# Mutations in an antibody Fv modeled against YaaA

The target is the S4 domain-containing protein YaaA.

Target sequence: MKEVKISTEYIKLDQFLKWVGVCDTGVDAKHFILDGNVKVNGELELRRGRKLYPEDKVEAGGTQFLVK

Starting Fv, with heavy (HC) and light (LC) chains each numbered sequentially: VH: QVQLQQWGAGLLKPSETLSLTCAVYGGSVSDDIWSWIRQPPGKGLEWIGEINYGEFEMYNPSLKSRVTMSVDTSKNQFSLKVSSVTAADTAVYFCARRPPLGSVIDVWGKGTTVTVSS VL: QSVLTQPPSASGTPGQRVSISCSGSSSNIGLGSVWWYQQLPGTAPKLLIFSNNKRPSGVPDRFSGSKSGTSASLAISGLRSEDEADYYCAAFDFSLGAQVFGTGTKVTVL

Here is the predicted structure of the unmutated complex.
């Protein structure tokens, strides 16, 4: 579980994936999400604009992140 | 344009702590993600890890127990420490920038040669 | 072993096309993007390709990238003497939770 502290109230999922270096561009992040590679709090997430708040858990392709 | 200058002790004995510093010019250390990569003599590149000031740190799992990264915003610098070095840590060490959005490592320092004596 | 495997060398004459493979897995290239670095002798690496096939400003269009399945390829068309360098693929590995580099390919211009 990799802890990621955000300095804002939330971060959008596509921005998060770019921020942690999983995806290089917004288009890459969109396709990664729509391909079913992301779970938020254990549930499949298909929305690139999903807001992530502190304590949300993101699983991207088997790598687990905890938003703080 | 961002430019990086790096320095640190180049000759170490086994069990010492490697300490390297990278100064950021033409940008703010608070704005980007800062990486360290090493290259043993005649070998390929090995990612050590990266730090985003106040946000996150990620490390190569094989090195994580020995590696510390830090940021000094007052000096606009970031640093790497590798504890308990051995001859296997002999390499050229590069500091580098990864912009936070739409980003891969795109600016590299010139490298600092670190030799750990046998 | 290495997560991303490249041939140790490749060669060509000026004007030829050289291709470099990068073999990965479903935990890296099969899921995410690939980027490529050029390292000229005695220098730091320089970004050559990102997002599988995109070139940063200043990189000539004779450098091209692609990926298919769990593998990626860098092609250099119109080979020039200044292209003699080491080339590394890179990707995020989702099993390790880390960025990884390929084993490197030395390109020689004959």
């Amino acid at each position: 579980m990799k802890e990621v502290k955000i300095s804002t109230e939330y971060i959008k999922l596509d921005q998060f994936l770019k921020w942690v270096g999983v995806c290089d561009t917004g288009v890459d992040a969109k396709h990664f999400i729509l391909d079913g590679n992301v779970k938020v709090n254990g549930e499949l997430e298909l929305r690139r604009g999903r807001k992530l708040y502190p304590e949300d858990k993101v699983e991207a392709g088997g790598t687990q992140f905890l938003v703080k | 344009q961002v430019q990086l200058q790096q320095w640190g002790a180049g000759l170490l004995k086994p069990s010492e702590t490697l300490s390297l510093t990278c100064a950021v010019y033409g940008g703010s250390v608070s704005d980007d993600i800062w990486s360290w990569i090493r290259q043993p003599p005649g070998k390929g590149l090995e990612w050590i890890g990266e730090i985003n000031y106040g946000e996150f740190e990620m490390y190569n799992p094989s090195l994580k127990s020995r590696v510390t990264m830090s940021v000094d915003t007052s000096k606009n610098q970031f640093s790497l420490k590798v504890s308990s070095v051995t001859a296997a840590d002999t390499a050229v060490y590069f500091c580098a920038r990864r912009p936070p959005l739409g980003s891969v490592i795109d600016v590299w320092g010139k490298g600092t040669t670190v030799t750990v004596s046998s | 072993q290495s997560v991303l495997t490249q041939p140790p060398s490749a060669s060509g004459t000026p004007g030829q096309r050289v291709s470099i493979s990068c073999s990965g897995s479903s935990s890296n290239i099969g899921l995410g993007s690939v980027w490529w670095y050029q390292q000229l002798p005695g220098t730091a690496p320089k970004l050559l390709i990102f997002s599988n096939n995109k070139r940063p400003s200043g990189v000539p269009d004779r450098f091209s990238g692609s990926k298919s399945g769990t593998s990626a390829s860098l092609a250099i068309s119109g080979l020039r003497s200044e292209d003699e360098a080491d080339y590394y693929c890179a990707a995020f590995d989702f099993s390790l939770g880390a960025q990884v580099f390929g084993t490197g390919t030395k390109v020689t211009v004959l």

All structures here are computer models of the Fv with its target, so every binding outcome is a prediction rather than a measurement.

## Asparagine in place of HC Gly54

HC Gly54, in CDR-H2, only grazes target Lys5. Asparagine here is predicted to be harmful, and the starting design is kept. The variant has no reliably modeled pose, but the loop may need glycine's small size or backbone freedom.

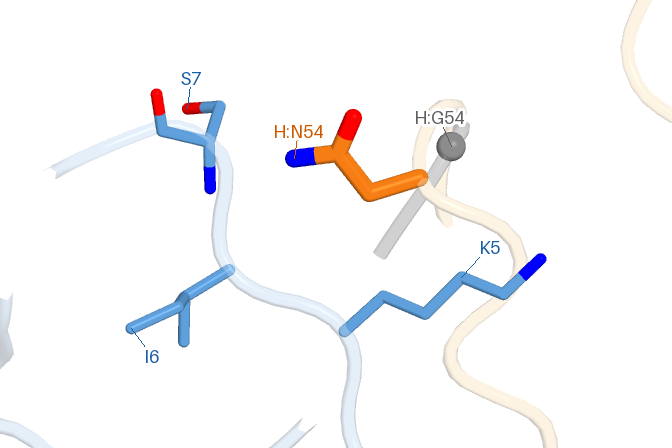
Asparagine (orange) in place of HC Gly54 (gray), with target Lys5, Ile6 and Ser7 (blue). Dashes in these pictures mark polar contacts in a single prediction; the discussion ignores those that don't recur across predictions.

## Arginine in place of LC Ser51 and asparagine in place of LC Gly97

LC Ser51, in CDR-L2, hydrogen-bonds to target Asp28 and makes a backbone hydrogen bond with Asp24. LC Gly97, in CDR-L3, makes a backbone hydrogen bond with target Lys2. The double mutation is predicted to be very harmful and yields no dependable pose. Although arginine complements the aspartates in charge, either larger side chain could crowd a close polar contact.

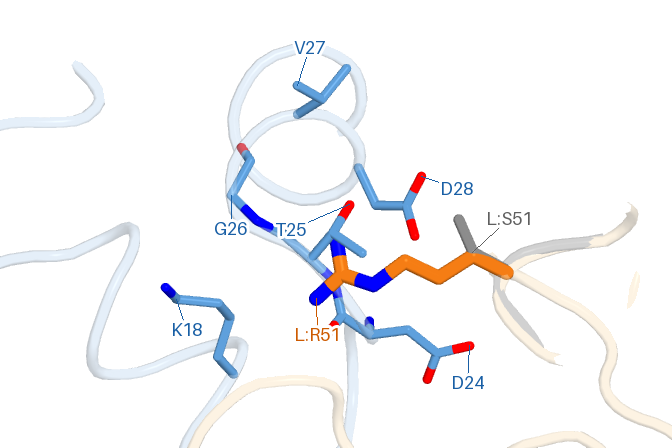
Arginine in place of LC Ser51, overlaid on the earlier pose near target Asp24 and Asp28.

## Lysine in place of HC Leu101 and aspartate in place of LC Ser33

HC Leu101, in CDR-H3, brushes target Gln15 and Lys18, while LC Ser33, in CDR-L1, hydrogen-bonds to target Asp28. Replacing both is predicted to be strongly harmful, and the Fv cannot be placed with confidence. Charge repulsion is plausible at either site, with lysine near target Lys18 and aspartate near target Asp28.

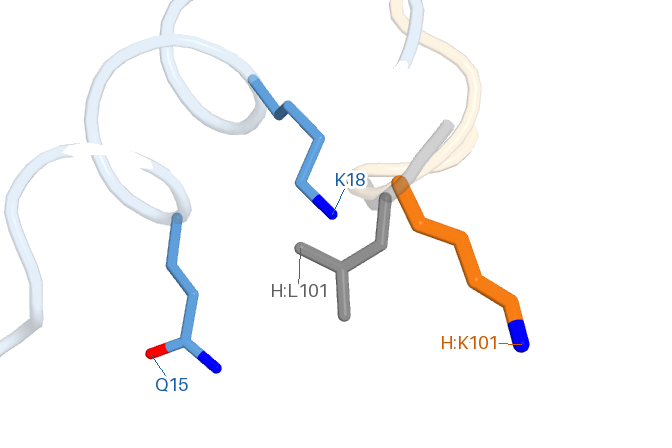
Lysine in place of HC Leu101, overlaid on the earlier pose near target Gln15 and Lys18.

## Leucine in place of LC Phe94

LC Phe94, in CDR-L3, nestles against target Val22, Phe32, Ala60 and Gly61 and makes a backbone hydrogen bond with Thr63. Leucine is predicted to be very harmful. No convincing pose emerges; the smaller, branched side chain probably cannot cover this nonpolar patch as a flat ring does.

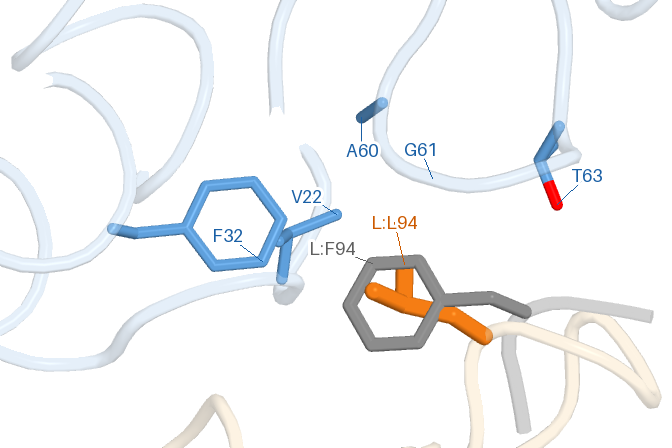
Leucine in place of LC Phe94, with target Val22, Phe32, Ala60, Gly61 and Thr63.

## Aspartate in place of HC Gly54 and glycine in place of HC Glu55

In CDR-H2, HC Gly54 lightly touches target Lys5. HC Glu55 pairs backbone to backbone with that lysine, rests against it and target Trp19, and hydrogen-bonds to Ser7. This variant is predicted to be severely harmful, and its pose is uncertain. Shifting the glycine along the loop may disturb the backbone pairing, and it also removes a packing side chain.

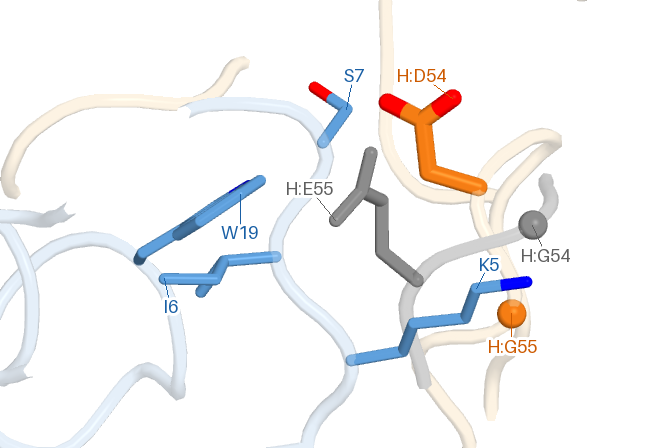
Aspartate and glycine in place of HC Gly54 and Glu55, overlaid on the earlier pose near target Lys5, Ser7 and Trp19.

## Leucine in place of HC Glu55 and tyrosine in place of LC Leu31

HC Glu55 contacts target Lys5, Ser7 and Trp19, and LC Leu31, in CDR-L1, lies against target Gly61. Together the mutations are predicted to be very harmful, so the starting design still stands. There is no trustworthy pose to show whether the lost polar group or the bulky tyrosine is responsible.

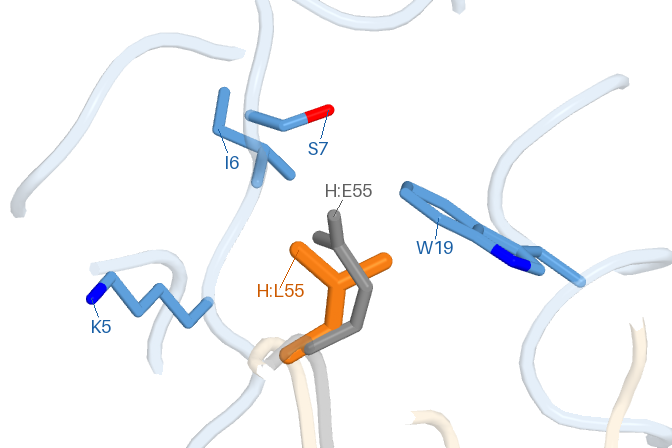
Leucine in place of HC Glu55, overlaid on the earlier pose near target Lys5, Ser7 and Trp19.

## Arginine in place of HC Glu55

This mutation reverses the charge of the CDR-H2 residue that meets target Lys5, Ser7 and Trp19. It is predicted to be very helpful, and the variant becomes the best design so far.

Arginine keeps the backbone pairing with target Lys5 and the packing against Trp19. Nearby, HC Asn52 gains a hydrogen bond to target Trp19, and HC Met58 now reaches target Val20 and Phe65. No salt bridge appears, so the benefit may come from better seating of the whole loop.

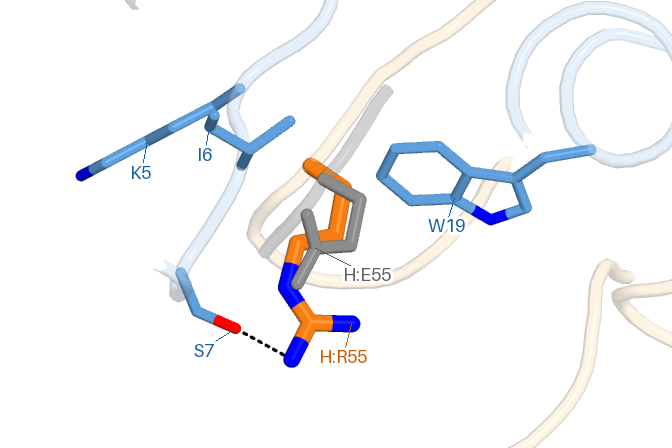
Arginine in place of HC Glu55, with target Lys5, Ile6, Ser7 and Trp19.

## Tryptophan in place of HC Arg98

HC Arg98, in CDR-H3, hydrogen-bonds to the backbone of target Lys18 and Trp19. Against the best design so far, tryptophan is predicted to be highly harmful. The pose is unresolved, but a rigid indole is unlikely to reproduce the bonds that arginine donates to carbonyls near the end of this helix.

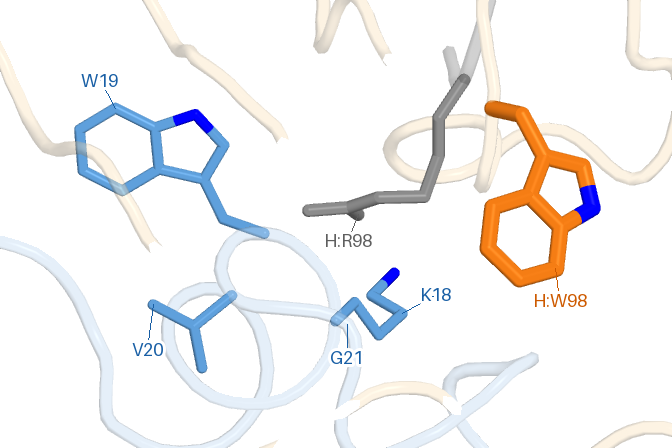
Tryptophan in place of HC Arg98, overlaid on the earlier pose near target Lys18 through Gly21.

## Serine in place of HC Gly102 and alanine in place of LC Asp93

HC Gly102, in CDR-H3, skims target Lys18, Cys23 and Asp24, and LC Asp93, in CDR-L3, just reaches target Thr63. The pair is predicted to be helpful, and both mutations are carried forward.

The serine stays in marginal contact with target Lys18 and Asp24, the alanine has no consistent partner, and HC Leu101 gains packing against target Gln15. An indirect effect on loop shape is plausible, though neither mutation can be credited alone.

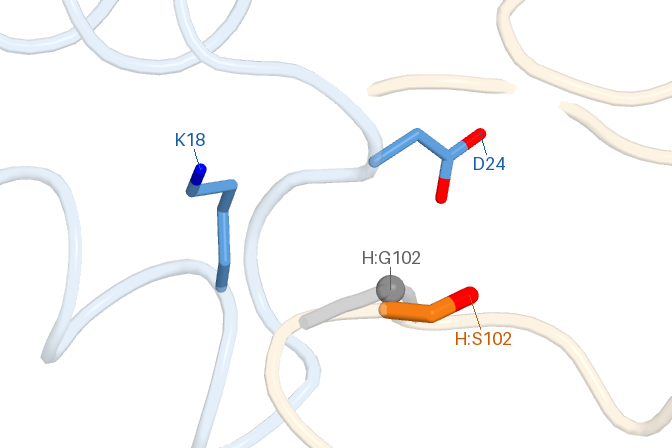
Serine in place of HC Gly102, with target Lys18 and Asp24.

## Asparagine in place of HC Gly54, beside HC Arg55

HC Gly54 still makes only glancing contact with target Lys5. In this updated background, asparagine is predicted to be very harmful. The Fv adopts a different pose, with the asparagine faintly touching target Gly62 and Gln64, which suggests that the original arrangement depends on glycine.

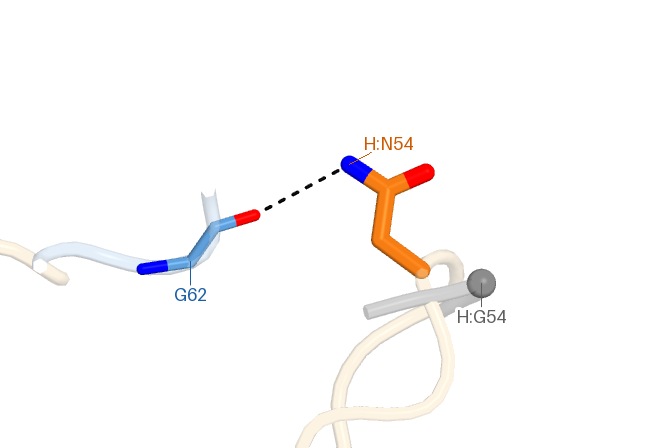
Asparagine in place of HC Gly54 near target Gly62, with the previous binder overlaid on the new pose.

## Leucine in place of LC Phe50 and isoleucine in place of LC Phe94

Framework residue LC Phe50 grazes target Asp24, whereas LC Phe94 covers the patch around target Val22 and Phe32. Exchanging both rings is predicted to be strongly harmful and leaves no reliable pose. Given the earlier leucine variant, losing LC Phe94 could be enough to explain this.

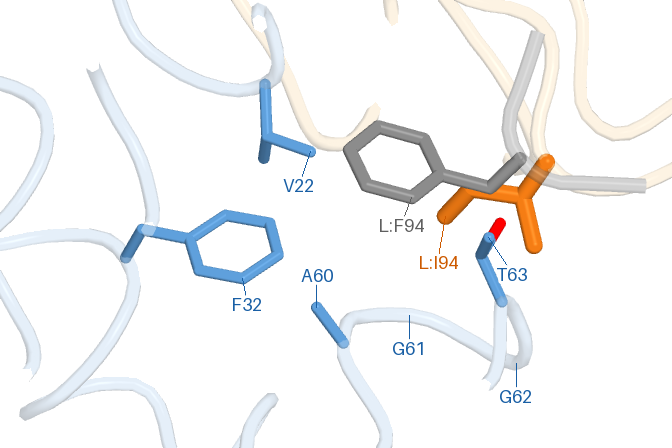
Isoleucine in place of LC Phe94, overlaid on the earlier pose near target Val22, Phe32 and Ala60 through Thr63.

## Alanine in place of HC Pro100

HC Pro100, in CDR-H3, has no persistent contact with the target. Alanine is predicted to be harmless, with essentially no change, and proline is retained. The alanine likewise finds no steady partner, and the loop apparently tolerates losing this proline's rigidity.

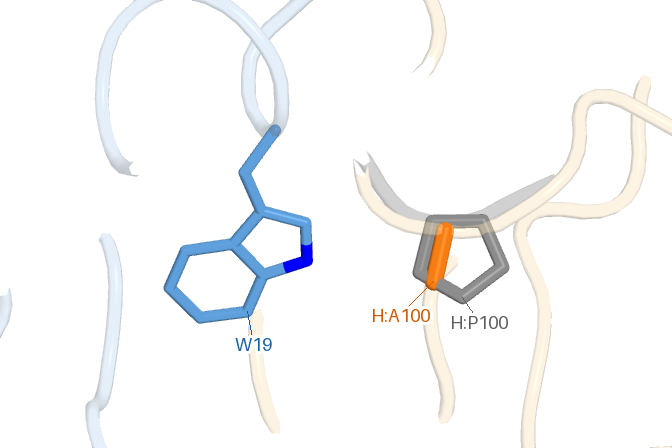
Alanine in place of HC Pro100, with target Trp19.

## Proline in place of HC Ser103

HC Ser103, in CDR-H3, sits against target Gly21 and Asp24 and hydrogen-bonds to the latter. Proline at this position is predicted to be very harmful. It preserves the packing but cannot donate a hydrogen bond, and LC Ser51 also loses its bond to target Asp28. The aspartates seem to need polar partners as well as a close fit.

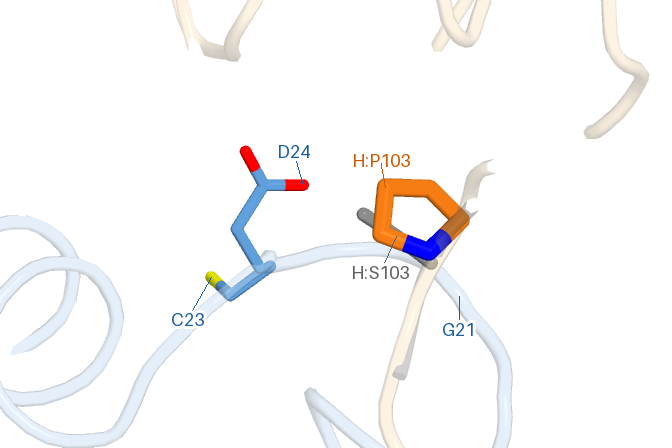
Proline in place of HC Ser103, with target Gly21, Cys23 and Asp24.

## Leucine in place of LC Phe94, beside LC Ala93

In the best design so far, LC Phe94 retains its contacts with target Val22, Phe32, Ala60, Gly61 and Thr63. Leucine is again predicted to be very harmful, with no well-defined pose. The gains elsewhere apparently do not make the ring dispensable.

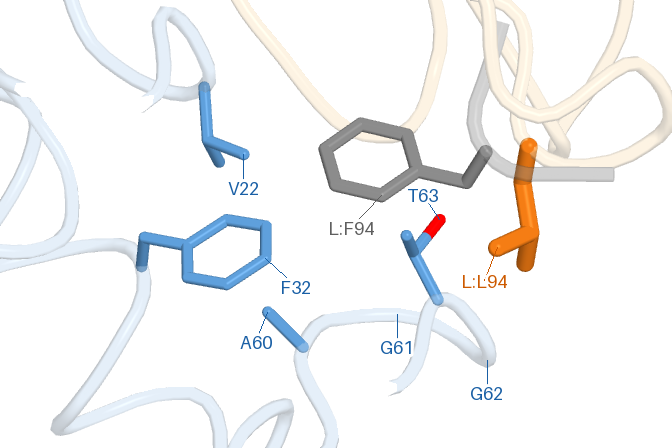
Leucine in place of LC Phe94, overlaid on the earlier pose near target Val22, Phe32 and Ala60 through Thr63.

## Glutamate in place of HC Arg55

HC Arg55 pairs with the backbone of target Lys5, leans on Trp19 and, in this model, hydrogen-bonds to Ser7. Restoring the original glutamate is predicted to be highly harmful. The backbone pairing and Trp19 packing survive, but HC Asn52 loses its bond to target Trp19, and HC Met58 its contact with target Phe65. Both arrived with arginine, supporting the idea that it helps position its neighbors.

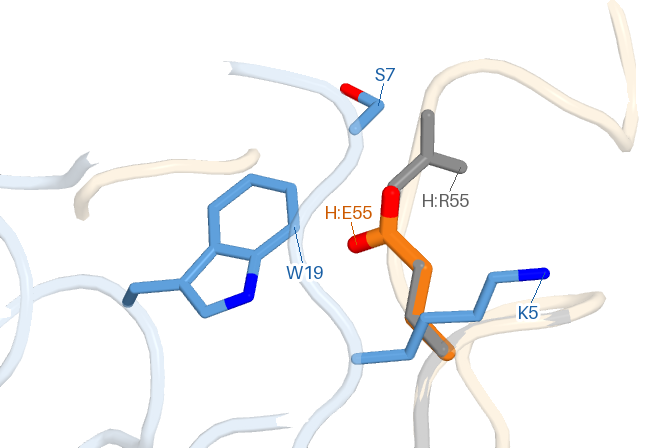
Glutamate in place of HC Arg55, with target Lys5, Ser7 and Trp19.

## Arginine in place of LC Gln99

LC Gln99, in CDR-L3, scarcely reaches target Gly21. Arginine is predicted to be helpful and joins the best design so far.

It hydrogen-bonds to the backbone of target Gly21, probably because its longer side chain brings a donor within range of the carbonyl. LC Trp35 also gains a hydrogen bond to target Asp24. HC Met58 loses its packing against target Phe65, so that contact appears not to be essential.

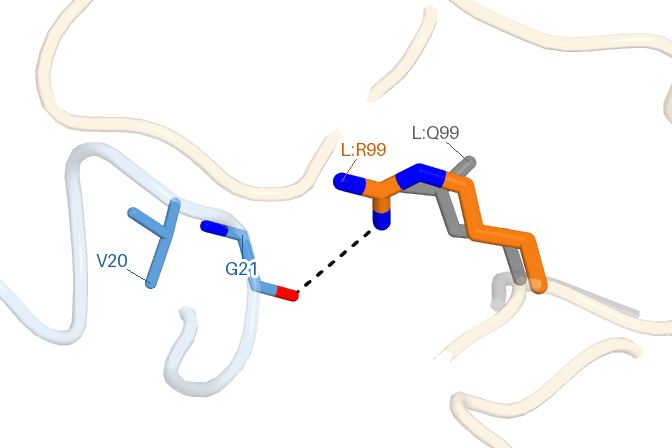
Arginine in place of LC Gln99, with target Val20 and Gly21.

## Leucine in place of HC Ser103 and arginine in place of LC Ser51

Both serines press against target Asp24 and hydrogen-bond with it. HC Ser103 also touches target Gly21, and LC Ser51 bonds to target Asp28. Enlarging the two is predicted to be severely harmful.

The pose shifts: leucine meets target His31 and Phe32, while arginine contacts His31 and forms a salt bridge with Asp28. Meanwhile, HC Asn52 and HC Arg98 lose their bonds to target Trp19, and HC Met58 leaves target Val20. The added bulk seems to displace the Fv at a cost the salt bridge cannot repay.

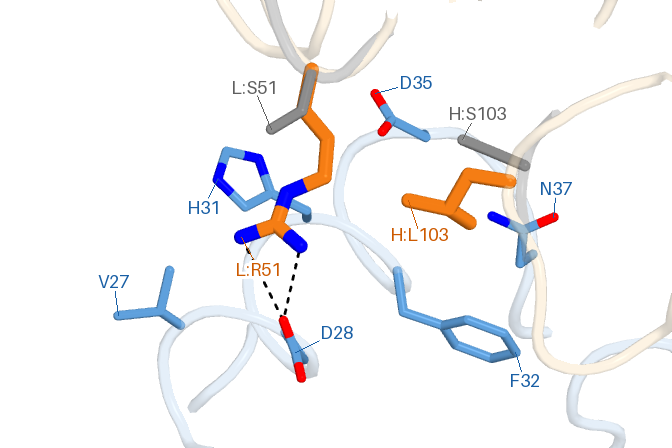
Leucine in place of HC Ser103 and arginine in place of LC Ser51 near target Asp28, His31 and Phe32, with the previous binder overlaid on the new pose.

## Alanine in place of LC Ser51 and proline in place of LC Phe92

LC Ser51 engages target Asp24 and Asp28, and LC Phe92, in CDR-L3, rests on target Val22 and Thr63. This variant is predicted to be very harmful and gives no credible pose. The missing hydroxyl, the missing aromatic ring or proline's backbone constraint could each contribute.

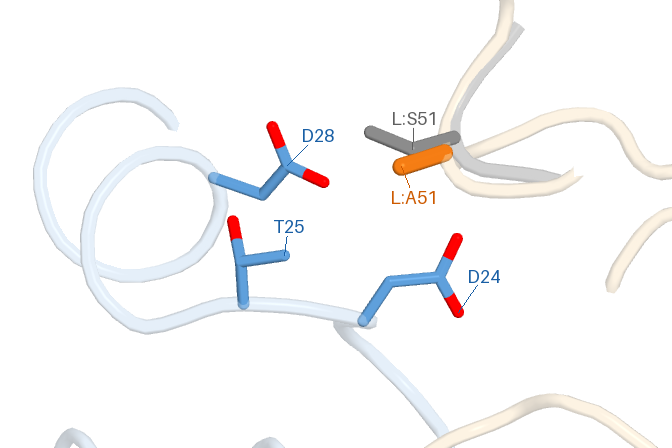
Alanine in place of LC Ser51, with target Asp24, Thr25 and Asp28.

## The final design and what the predictions favor

The best design overall carries arginine in place of HC Glu55, serine in place of HC Gly102, alanine in place of LC Asp93 and arginine in place of LC Gln99. It is predicted to bind far better than the starting Fv, and its interface is modeled with confidence.

Final sequence: VH: QVQLQQWGAGLLKPSETLSLTCAVYGGSVSDDIWSWIRQPPGKGLEWIGEINYGRFEMYNPSLKSRVTMSVDTSKNQFSLKVSSVTAADTAVYFCARRPPLSSVIDVWGKGTTVTVSS VL: QSVLTQPPSASGTPGQRVSISCSGSSSNIGLGSVWWYQQLPGTAPKLLIFSNNKRPSGVPDRFSGSKSGTSASLAISGLRSEDEADYYCAAFAFSLGARVFGTGTKVTVL

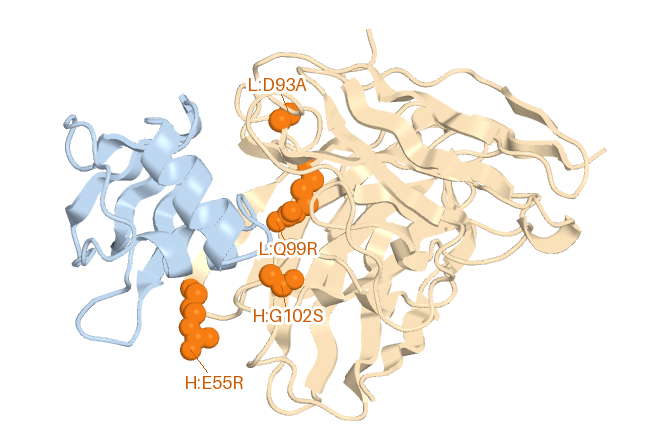
The final complex, with the target pale blue, the binder pale orange and the side chains that differ from the start as orange spheres.

Around target Lys5 and Trp19, the predictions favor glycine at HC 54 and arginine at HC 55, whose backbone pairs with the target strand. HC Asn52 adds a hydrogen bond, and HC Phe56 and HC Met58 supply nonpolar packing, although these three are untested by mutation. Along the backbone of target Trp19 and Gly21, long hydrogen-bond donors are preferred, namely arginine at HC 98 and LC 99.

The nonpolar patch around target Val22 and Phe32 favors phenylalanine at LC 94, with LC Phe92 alongside. Target Asp24 and Asp28 appear best served by small polar side chains, the serines at HC 103 and LC 51, supported by LC Trp35.

The predictions argue against enlarging HC Gly54, keeping glutamate at HC 55, putting tryptophan at HC 98 or proline at HC 103, and trading the LC Phe94 ring for a branched aliphatic side chain. Less directly, since the evidence comes from paired mutations, they also discourage placing like charges together or bulky residues beside the target aspartates, even when the charge is complementary.